Scientist: The target is an NAD(P)H-dependent oxidoreductase from Berkelbacteria bacterium.

Target sequence: MSSSLYIPVILGTIRPGRLSERVARLIYTELTKLSNIQTELIDIRALDFDFKNEGPSARMPKFSRQMWQMHGLIIVAPEYNHSYPGSLKMIMDTNLAEYRDKAVGLVGVSDGPWGGARLVENLINYTQTLGLKPLRTALYFPQAEKIIDPEGQLVNPNYLPRINRFFQDLILLAQTLAPIQKHASKIEAL

Starting minibinder sequence: MSEELREVLEQRPDVPPELIIRAFALPPVRREVVVSFILIGMDEMALEALEELEREERERRGERR

Structure prediction before any mutation:
Amino acid sequence: MSSSLYIPVILGTIRPGRLSERVARLIYTELTKLSNIQTELIDIRALDFDFKNEGPSARMPKFSRQMWQMHGLIIVAPEYNHSYPGSLKMIMDTNLAEYRDKAVGLVGVSDGPWGGARLVENLINYTQTLGLKPLRTALYFPQAEKIIDPEGQLVNPNYLPRINRFFQDLILLAQTLAPIQKHASKIEAL
Amino acid sequence: MSEELREVLEQRPDVPPELIIRAFALPPVRREVVVSFILIGMDEMALEALEELEREERERRGERR
């Protein structure tokens, strides 16, 4: 009964995207400061994904176990053509049942004047289809280099209350959903 | 008035309240874009984003200028 929540952070791009990586590492670091939260940084570039397969045929057992174990998820993604990266979709499409009733918080990274709005709206539709339960709000890092220095430190203190509110909303949603979540398939239960 | 709206007004009392109030009339995801610019002190970008997002909202609803 005193189990902590497991909320991994996905860095949702395979490009060497210094800004998205900087944002993902900040989110991960700040999340580790919270008691009773366990997290991992999942860089999709580092996953052993076979690009020539797709869907269930490309399933990666460790990633699937992480998705089964989670209570909530944070996705950090850059905006590509008003949407999220195709590589993120390919990775996420390897699972389905694992996502049912898990909370998700979305973090958009953008250099443009739109600030990632279309990216996040597209991710909301996609994550809902996967069975994830997205927060009604998102977190944005427009021009992330003005918010996070090269050493990964938050240089704009006005962002910390927004990050903490995002975490609290996600944690509350994950806690609310926990009674109906599944963490293994019925077939795989030993 | 929502707790979040009050917070932004208090953090940026130098920003015209009308800008912040207009941002909070946007759908939540889009609102956060404008609020993000306000919180990092990029008020001109916030206004530009607000006007673009308001225009797109009118176009989504089929409204004409």
């Amino acid at each position: 009964m005193s189990s902590s929540l497991y909320i991994p952070v996905i860095l949702g791009t395979i490009r060497p995207g210094r800004l998205s990586e900087r944002v993902a590492r900040l989110i991960y670091t700040e999340l580790t400061k919270l008691s009773n939260i366990q997290t991992e940084l999942i860089d999709i570039r580092a996953l052993d994904f076979d690009f020539k397969n797709e869907g269930p045929s490309a399933r990666m057992p460790k990633f699937s176990r992480q998705m089964w174990q989670m209570h909530g998820l944070i996705i950090v993604a850059p905006e590509y053509n008003h949407s999220y990266p195709g590589s993120l979709k390919m990775i996420m499409d390897t699972n389905l049942a694992e996502y049912r009733d898990k909370a998700v918080g979305l973090v958009g990274v953008s250099d443009g004047p739109w600030g990632g709005a279309r990216l996040v709206e597209n991710l909301i539709n996609y994550t809902q289809t996967l069975g994830l339960k997205p927060l009604r709000t998102a977190l944005y890092f427009p021009q992330a280099e003005k918010i996070i220095d090269p050493e990964g430190q938050l240089v704009n203190p006005n962002y910390l209350p927004r990050i903490n509110r995002f975490f609290q909303d996600l944690i509350l949603l994950a806690q609310t959903l926990a009674p109906i979540q599944k963490h293994a398939s019925k077939i795989e239960a030993l | 008035m929502s707790e979040e709206l009050r917070e932004v007004l208090e953090q940026r009392p130098d920003v015209p309240p009308e800008l912040i109030i207009r941002a909070f009339a946007l759908p939540p995801v889009r609102r956060e874009v404008v609020v993000s610019f306000i919180l990092i002190g990029m008020d001109e970008m916030a206004l530009e984003a607000l006007e673009e997002l308001e225009r797109e909202e009118r176009e989504r609803r089929g409204e004409r200028r």

Colleague: All the structures and binding outcomes we discuss are computed predictions, not measurements.

Scientist: The first variant is I40V, in the binder's third helix, where Ile40 rests against the target's Ile147, Asn156 and Tyr159. What happens?

Colleague: It is predicted to boost binding and becomes the baseline. The binder shifts, and Val40 makes backbone hydrogen bonds to target Asn156 and Asn158 while touching Asn158, Tyr159 and Arg162. Binder Glu32 trades its salt bridge with target Arg162 for a hydrogen bond to the Ala138 backbone. The shorter side chain may let the helix settle differently.

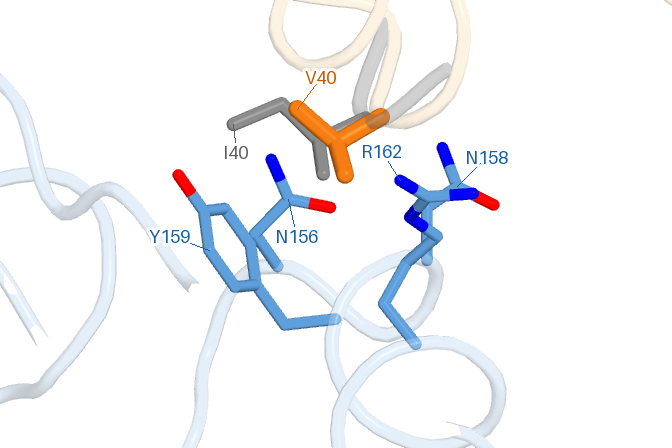
I40V near target Asn156, Asn158, Tyr159 and Arg162, with the old binder overlaid on the new pose, the old side chain gray, the new one orange and target residues blue. In every panel, a dashed line is a polar contact in that particular model; a bond that most other predictions lack is treated as absent in the text.

Scientist: Glu32 also touches target Thr137 and Tyr140, and hydrogen bonds to that tyrosine. What does E32Q do?

Colleague: That variant is far inferior by the score, and no reliable binding arrangement emerges. Glutamine is similar in size, but it is neutral and replaces an acceptor oxygen with a donor group, so the carboxylate itself seems to matter.

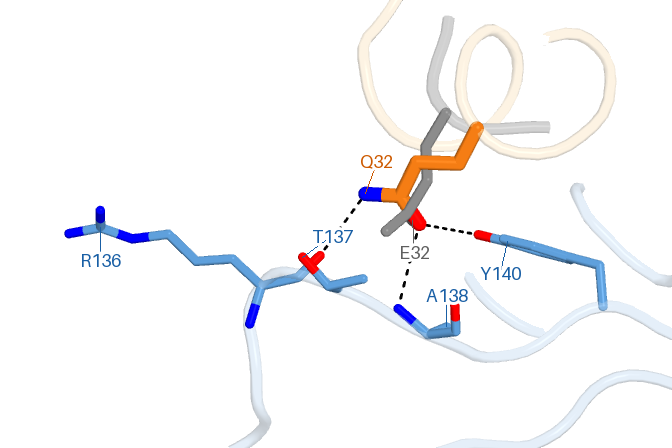
E32Q beside target Arg136, Thr137, Ala138 and Tyr140.

Scientist: Binder Arg30 forms a salt bridge with target Glu121 but lies near the like-charged Arg118. How about R30E?

Colleague: It is predicted to diminish binding sharply, and the binder cannot be placed with confidence. Reversing the charge probably turns attraction to Glu121 into repulsion, outweighing any benefit near Arg118.

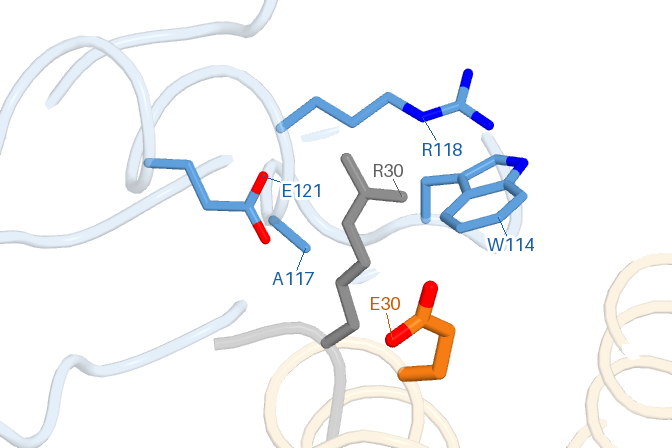
R30E with target Trp114, Arg118 and Glu121.

Scientist: And V33A? Val33, on the third helix, meets the target's Gly115, Ala117 and Tyr140.

Colleague: Alanine is superior by the score, so it joins the baseline. It keeps only the Tyr140 contact, but binder Leu26 now reaches target Trp114, binder Val29 meets Tyr140, and binder Arg30 lies against Arg118. Less bulk here probably lets the neighbors fit more closely.

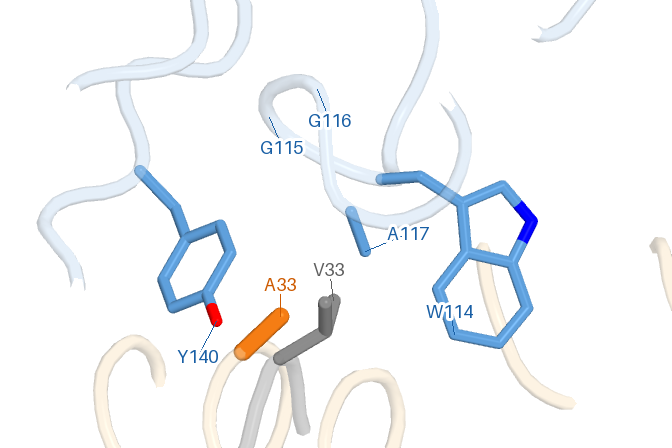
V33A facing target Trp114, Gly115, Ala117 and Tyr140.

Scientist: Suppose A33V is paired with L39F. Ala33 touches target Tyr140, while Leu39 only grazes target Asn158 and Arg162.

Colleague: Together they are predicted to diminish binding greatly. Val33 regains target Ala117, and Phe39 meets Tyr159 and Arg162, with a backbone hydrogen bond to Asn156. But the binder shifts, and its Leu26 and Arg30 leave target Trp114. Restoring valine plausibly accounts for part of the loss, while the share of L39F is unclear.

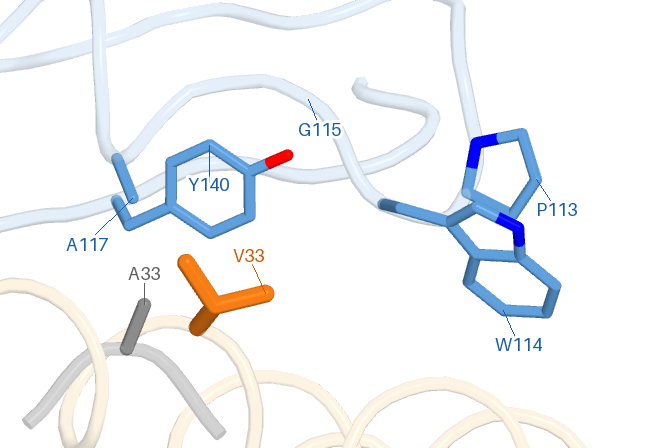
A33V near target Trp114, Gly115, Ala117 and Tyr140.

Scientist: Ser36, also on the third helix, sits against target Arg162. What comes of S36T?

Colleague: Predicted binding is essentially unchanged, and serine stays. Thr36 keeps the contact and adds a hydrogen bond to Arg162. Such a bond may gain little if it merely replaces one with water.

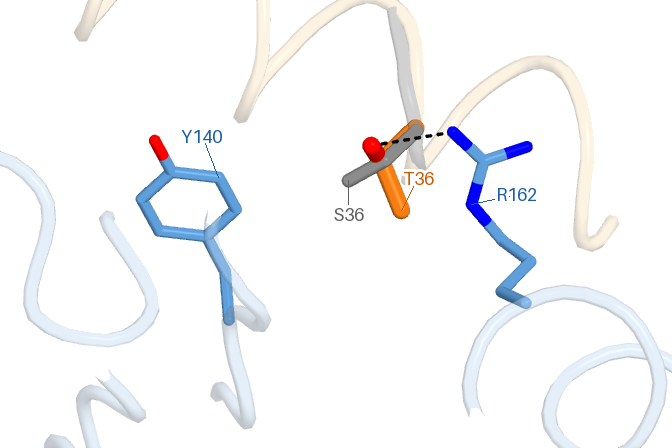
S36T with target Tyr140 and Arg162.

Scientist: What if S36T comes with M42F? Ser36 touches target Arg162, and Met42, in a binder loop, touches target Ile147 and Tyr159.

Colleague: By the score, the pair is far inferior. Thr36 adds target Tyr159 and Phe42 adds Asn156, but binder Val40 loses its backbone hydrogen bond to Asn158 and its contact with Arg162. Since S36T alone is neutral, the rigid ring, by itself or with threonine, probably disturbs this end of the helix.

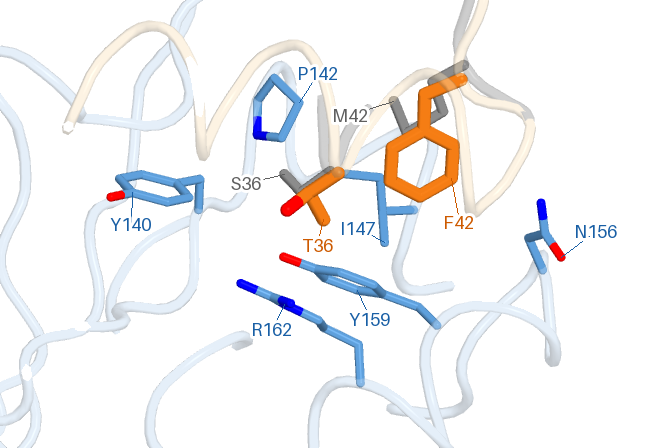
M42F and S36T among target Ile147, Asn156, Tyr159 and Arg162.

Scientist: On the binder's fourth helix, Glu48 leans on target Pro113. How does E48V fare?

Colleague: It is predicted to diminish binding. Val48 still touches Pro113, while binder Ser36 loses target Arg162. The contacts offer little explanation, though valine's lower preference for helices could contribute.

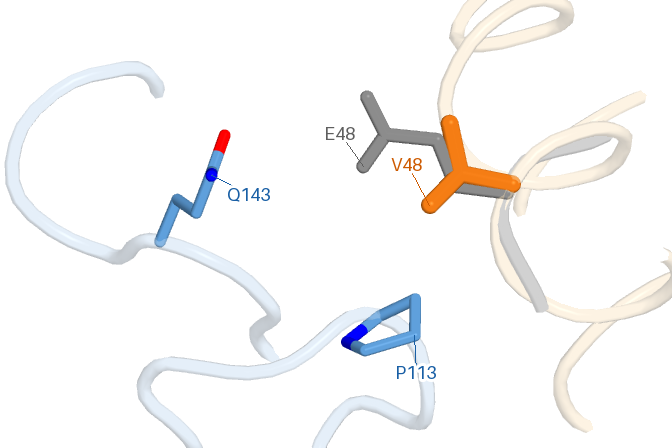
E48V beside target Pro113 and Gln143.

Scientist: Binder Glu32 still contacts target Thr137 and hydrogen bonds to Tyr140 and the Ala138 backbone. What about E32L?

Colleague: Leucine is inferior by a wide margin in the score, leaving no trustworthy model of the complex. Its side chain cannot make either hydrogen bond. Taken with E32Q, this suggests that the site favors a charged acceptor over something that simply fills the space.

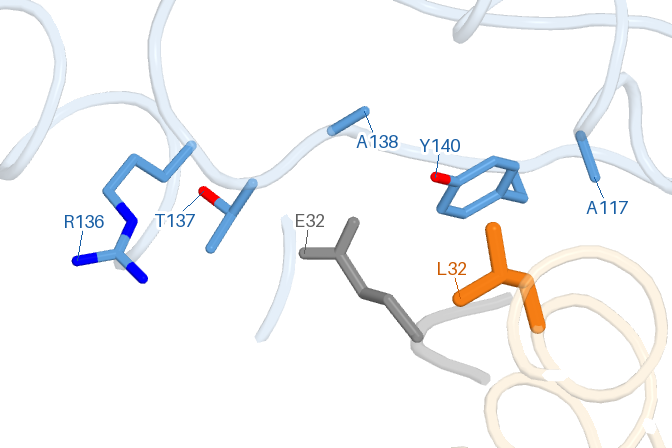
E32L near target Arg136, Thr137, Ala138 and Tyr140.

Scientist: Binder Val29 nestles among target Ala117, Val120, Glu121 and Tyr140. What is the effect of V29I?

Colleague: The mutation is predicted to diminish binding severely. Ile29 keeps Glu121 and reaches target Ile124 but leaves the other partners, and binder Leu26 and Arg30 come off target Trp114. The site appears too snug for even one more carbon.

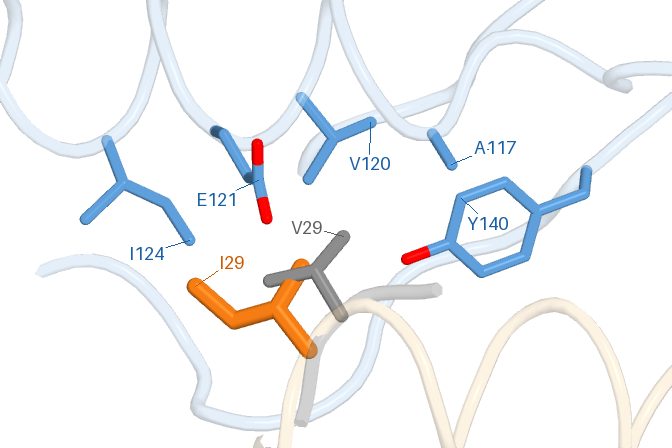
V29I among target Ala117, Val120, Glu121, Ile124 and Tyr140.

Scientist: Consider R30Y with M45A. Arg30 lies along target Trp114 and Arg118 and pairs with Glu121. Met45, on the fourth helix, covers target Pro113, Pro142 and Gln143.

Colleague: This variant is inferior by the score. Tyr30 touches target Trp114, Ala117 and Arg118 but has no salt bridge, and Ala45 retains only Pro142. Either the lost charge pair or the reduced nonpolar contact could be responsible.

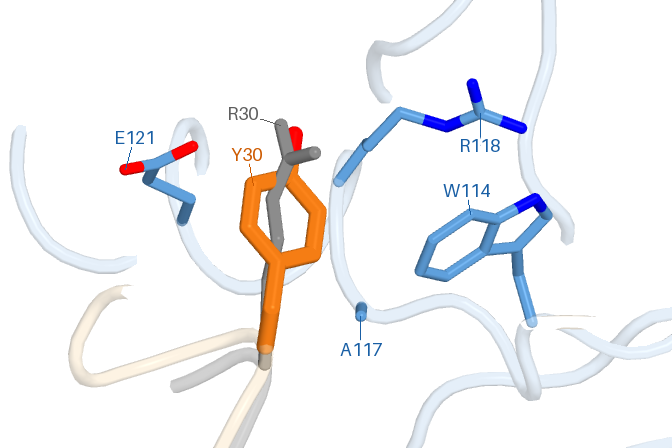
R30Y with target Trp114, Ala117, Arg118 and Glu121.

Scientist: How about V34L with V40M, both in the third helix? Val34 touches target Trp114. Val40 contacts target Asn158, Tyr159 and Arg162, with backbone hydrogen bonds to Asn156 and Asn158.

Colleague: The combination is predicted to boost binding, and both mutations enter the baseline. Leu34 and Met40 keep the same partners, while binder Met42 moves from target Ile147 to Pro142. The longer side chains may fill space better, and both favor helices more than valine does, but neither can be credited separately.

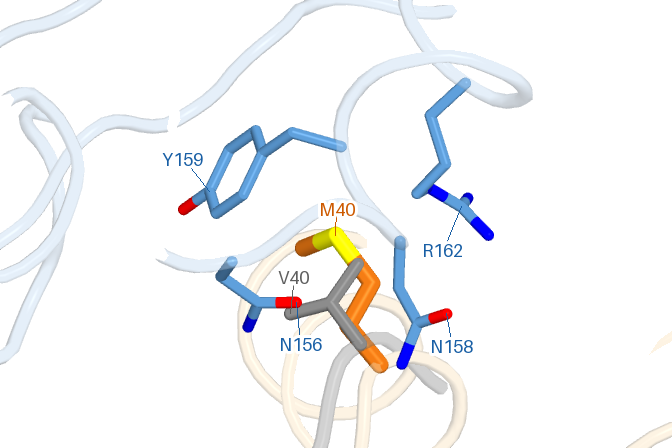
V40M beside target Asn156, Asn158, Tyr159 and Arg162.

Scientist: In this baseline, binder Glu48 touches target Pro113 and hydrogen bonds to Gln143. What does E48R do?

Colleague: It comes out about level by the score, so glutamate remains. Arg48 preserves both interactions, although it sits near the target's positive Lys146. The sign of the charge seems to matter little here.

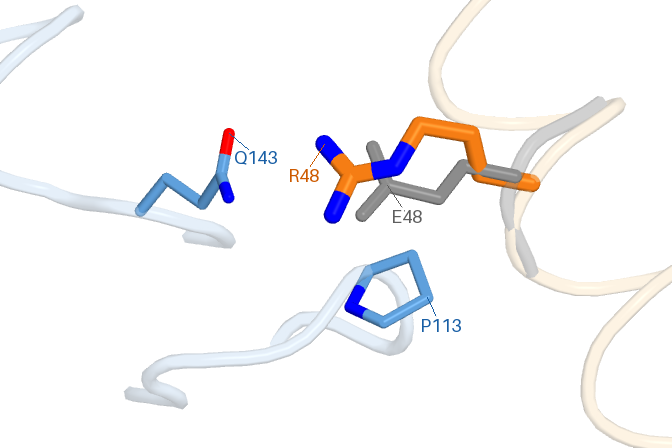
E48R with target Pro113 and Gln143.

Scientist: And S36Y, where the binder's serine touches only target Arg162?

Colleague: Tyrosine is predicted to diminish binding. It reaches target Tyr140 and Tyr159 as well as Arg162, so the contacts alone do not explain the loss. Perhaps fitting such a large ring costs more than the added contact returns.

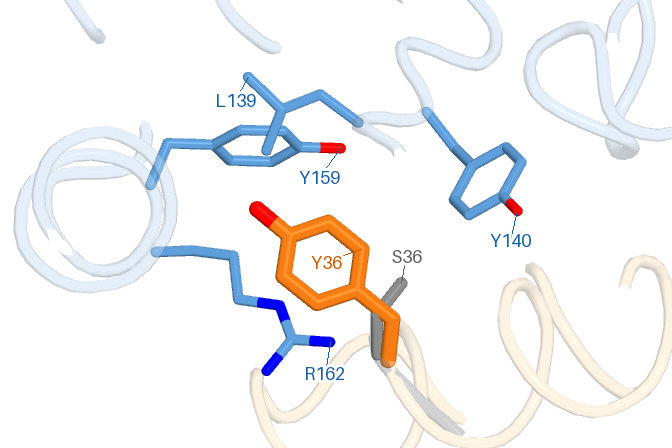
S36Y among target Leu139, Tyr140, Tyr159 and Arg162.

Scientist: What happens when R30Y accompanies A49R? Arg30 still meets target Trp114, Arg118 and Glu121, and Ala49, on the fourth helix, lies against target Pro113 and Trp114.

Colleague: The result is greatly inferior by the score, with the binder's placement left uncertain. Tyrosine cannot form the salt bridge, and arginine may crowd a spot that held only a methyl group. Their separate effects are unknown.

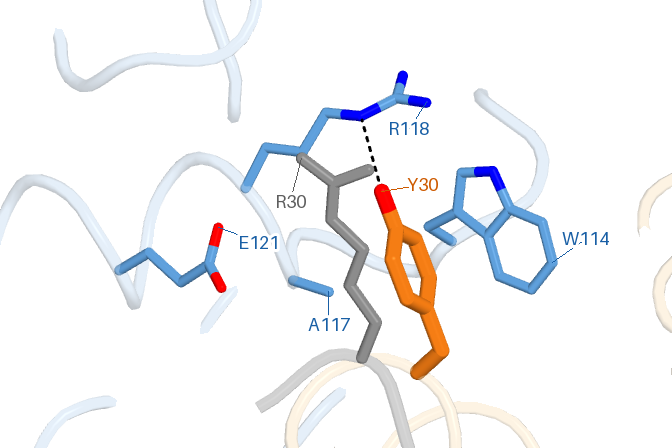
R30Y near target Trp114, Ala117, Arg118 and Glu121.

Scientist: Take R30N alone, starting from those same contacts with target Trp114, Arg118 and Glu121.

Colleague: It is predicted to diminish binding substantially. Asn30 touches only Trp114, and binder Glu52 loses its hydrogen bond to that tryptophan. Asparagine is short and neutral, which supports the idea that this position needs arginine's reach and positive charge.

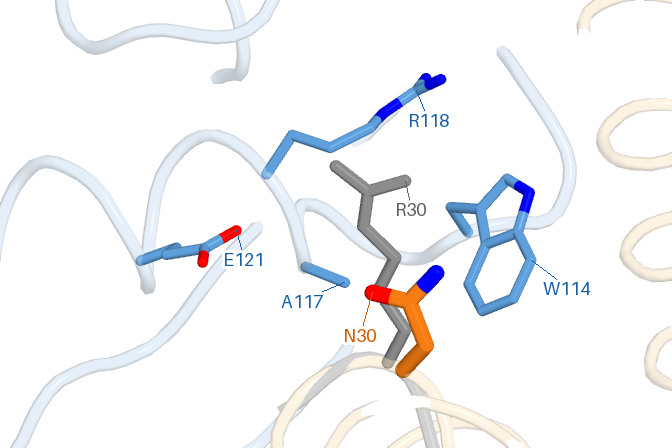
R30N facing target Trp114, Arg118 and Glu121.

Scientist: Binder Leu39 just brushes target Arg162. How does L39I compare?

Colleague: Predicted binding hardly moves, and leucine is kept. Ile39 makes the same glancing contact, so the position is probably too peripheral for a change in branching to matter.

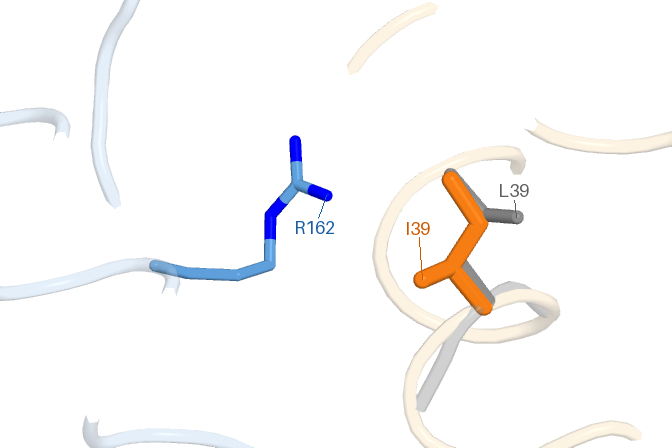
L39I beside target Arg162.

Scientist: What about E48D, given Glu48's contact with target Pro113 and its hydrogen bond to Gln143?

Colleague: The two are comparable by the score, and the baseline stands. The shorter Asp48 keeps Pro113 but drops the hydrogen bond, suggesting that this bond contributes little.

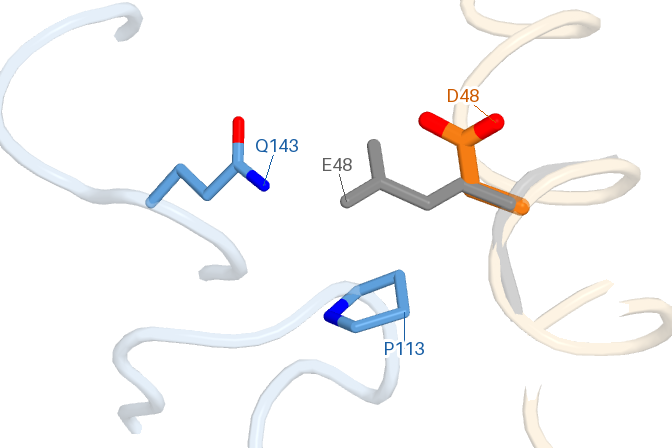
E48D near target Pro113 and Gln143.

Scientist: Which design is best overall?

Colleague: The one carrying V33A, V34L and methionine at position 40, reached through I40V and then V40M. It is far superior to the start by the score, and its interface is predicted with confidence.

Final sequence: MSEELREVLEQRPDVPPELIIRAFALPPVRREALVSFILMGMDEMALEALEELEREERERRGERR

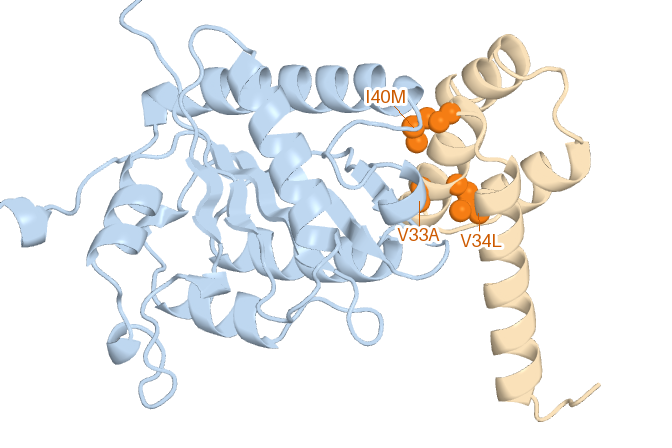
The final complex, with the target pale blue, the binder pale orange and side chains that differ from the start as orange spheres.

Scientist: So what does this target want from a binder?

Colleague: The predictions favor a third helix with two charged anchors. Binder Arg30 pairs with target Glu121 while lying along Trp114, and binder Glu32 hydrogen bonds to target Tyr140 and the Ala138 backbone. Around them, compact side chains are preferred: valine at 29, alanine at 33, and serine or threonine at 36.

Nonpolar residues complete the modelled surface. Binder Leu34 and Met40 are favored as a pair, the first on target Trp114 and the second by Asn158, Tyr159 and Arg162. The binder's Leu26, Phe37, Met42, Met45 and Ala49 cover the target patch around Pro113, Trp114 and Pro142, though none is varied alone. Binder position 39 accepts leucine or isoleucine, and 48 accepts either charge but fares less well with valine.

The predictions argue against replacing either anchor, enlarging 29 or 33, or placing an aromatic ring at 36 and probably at 42. An added contact tends not to pay when it pulls neighboring residues off the target.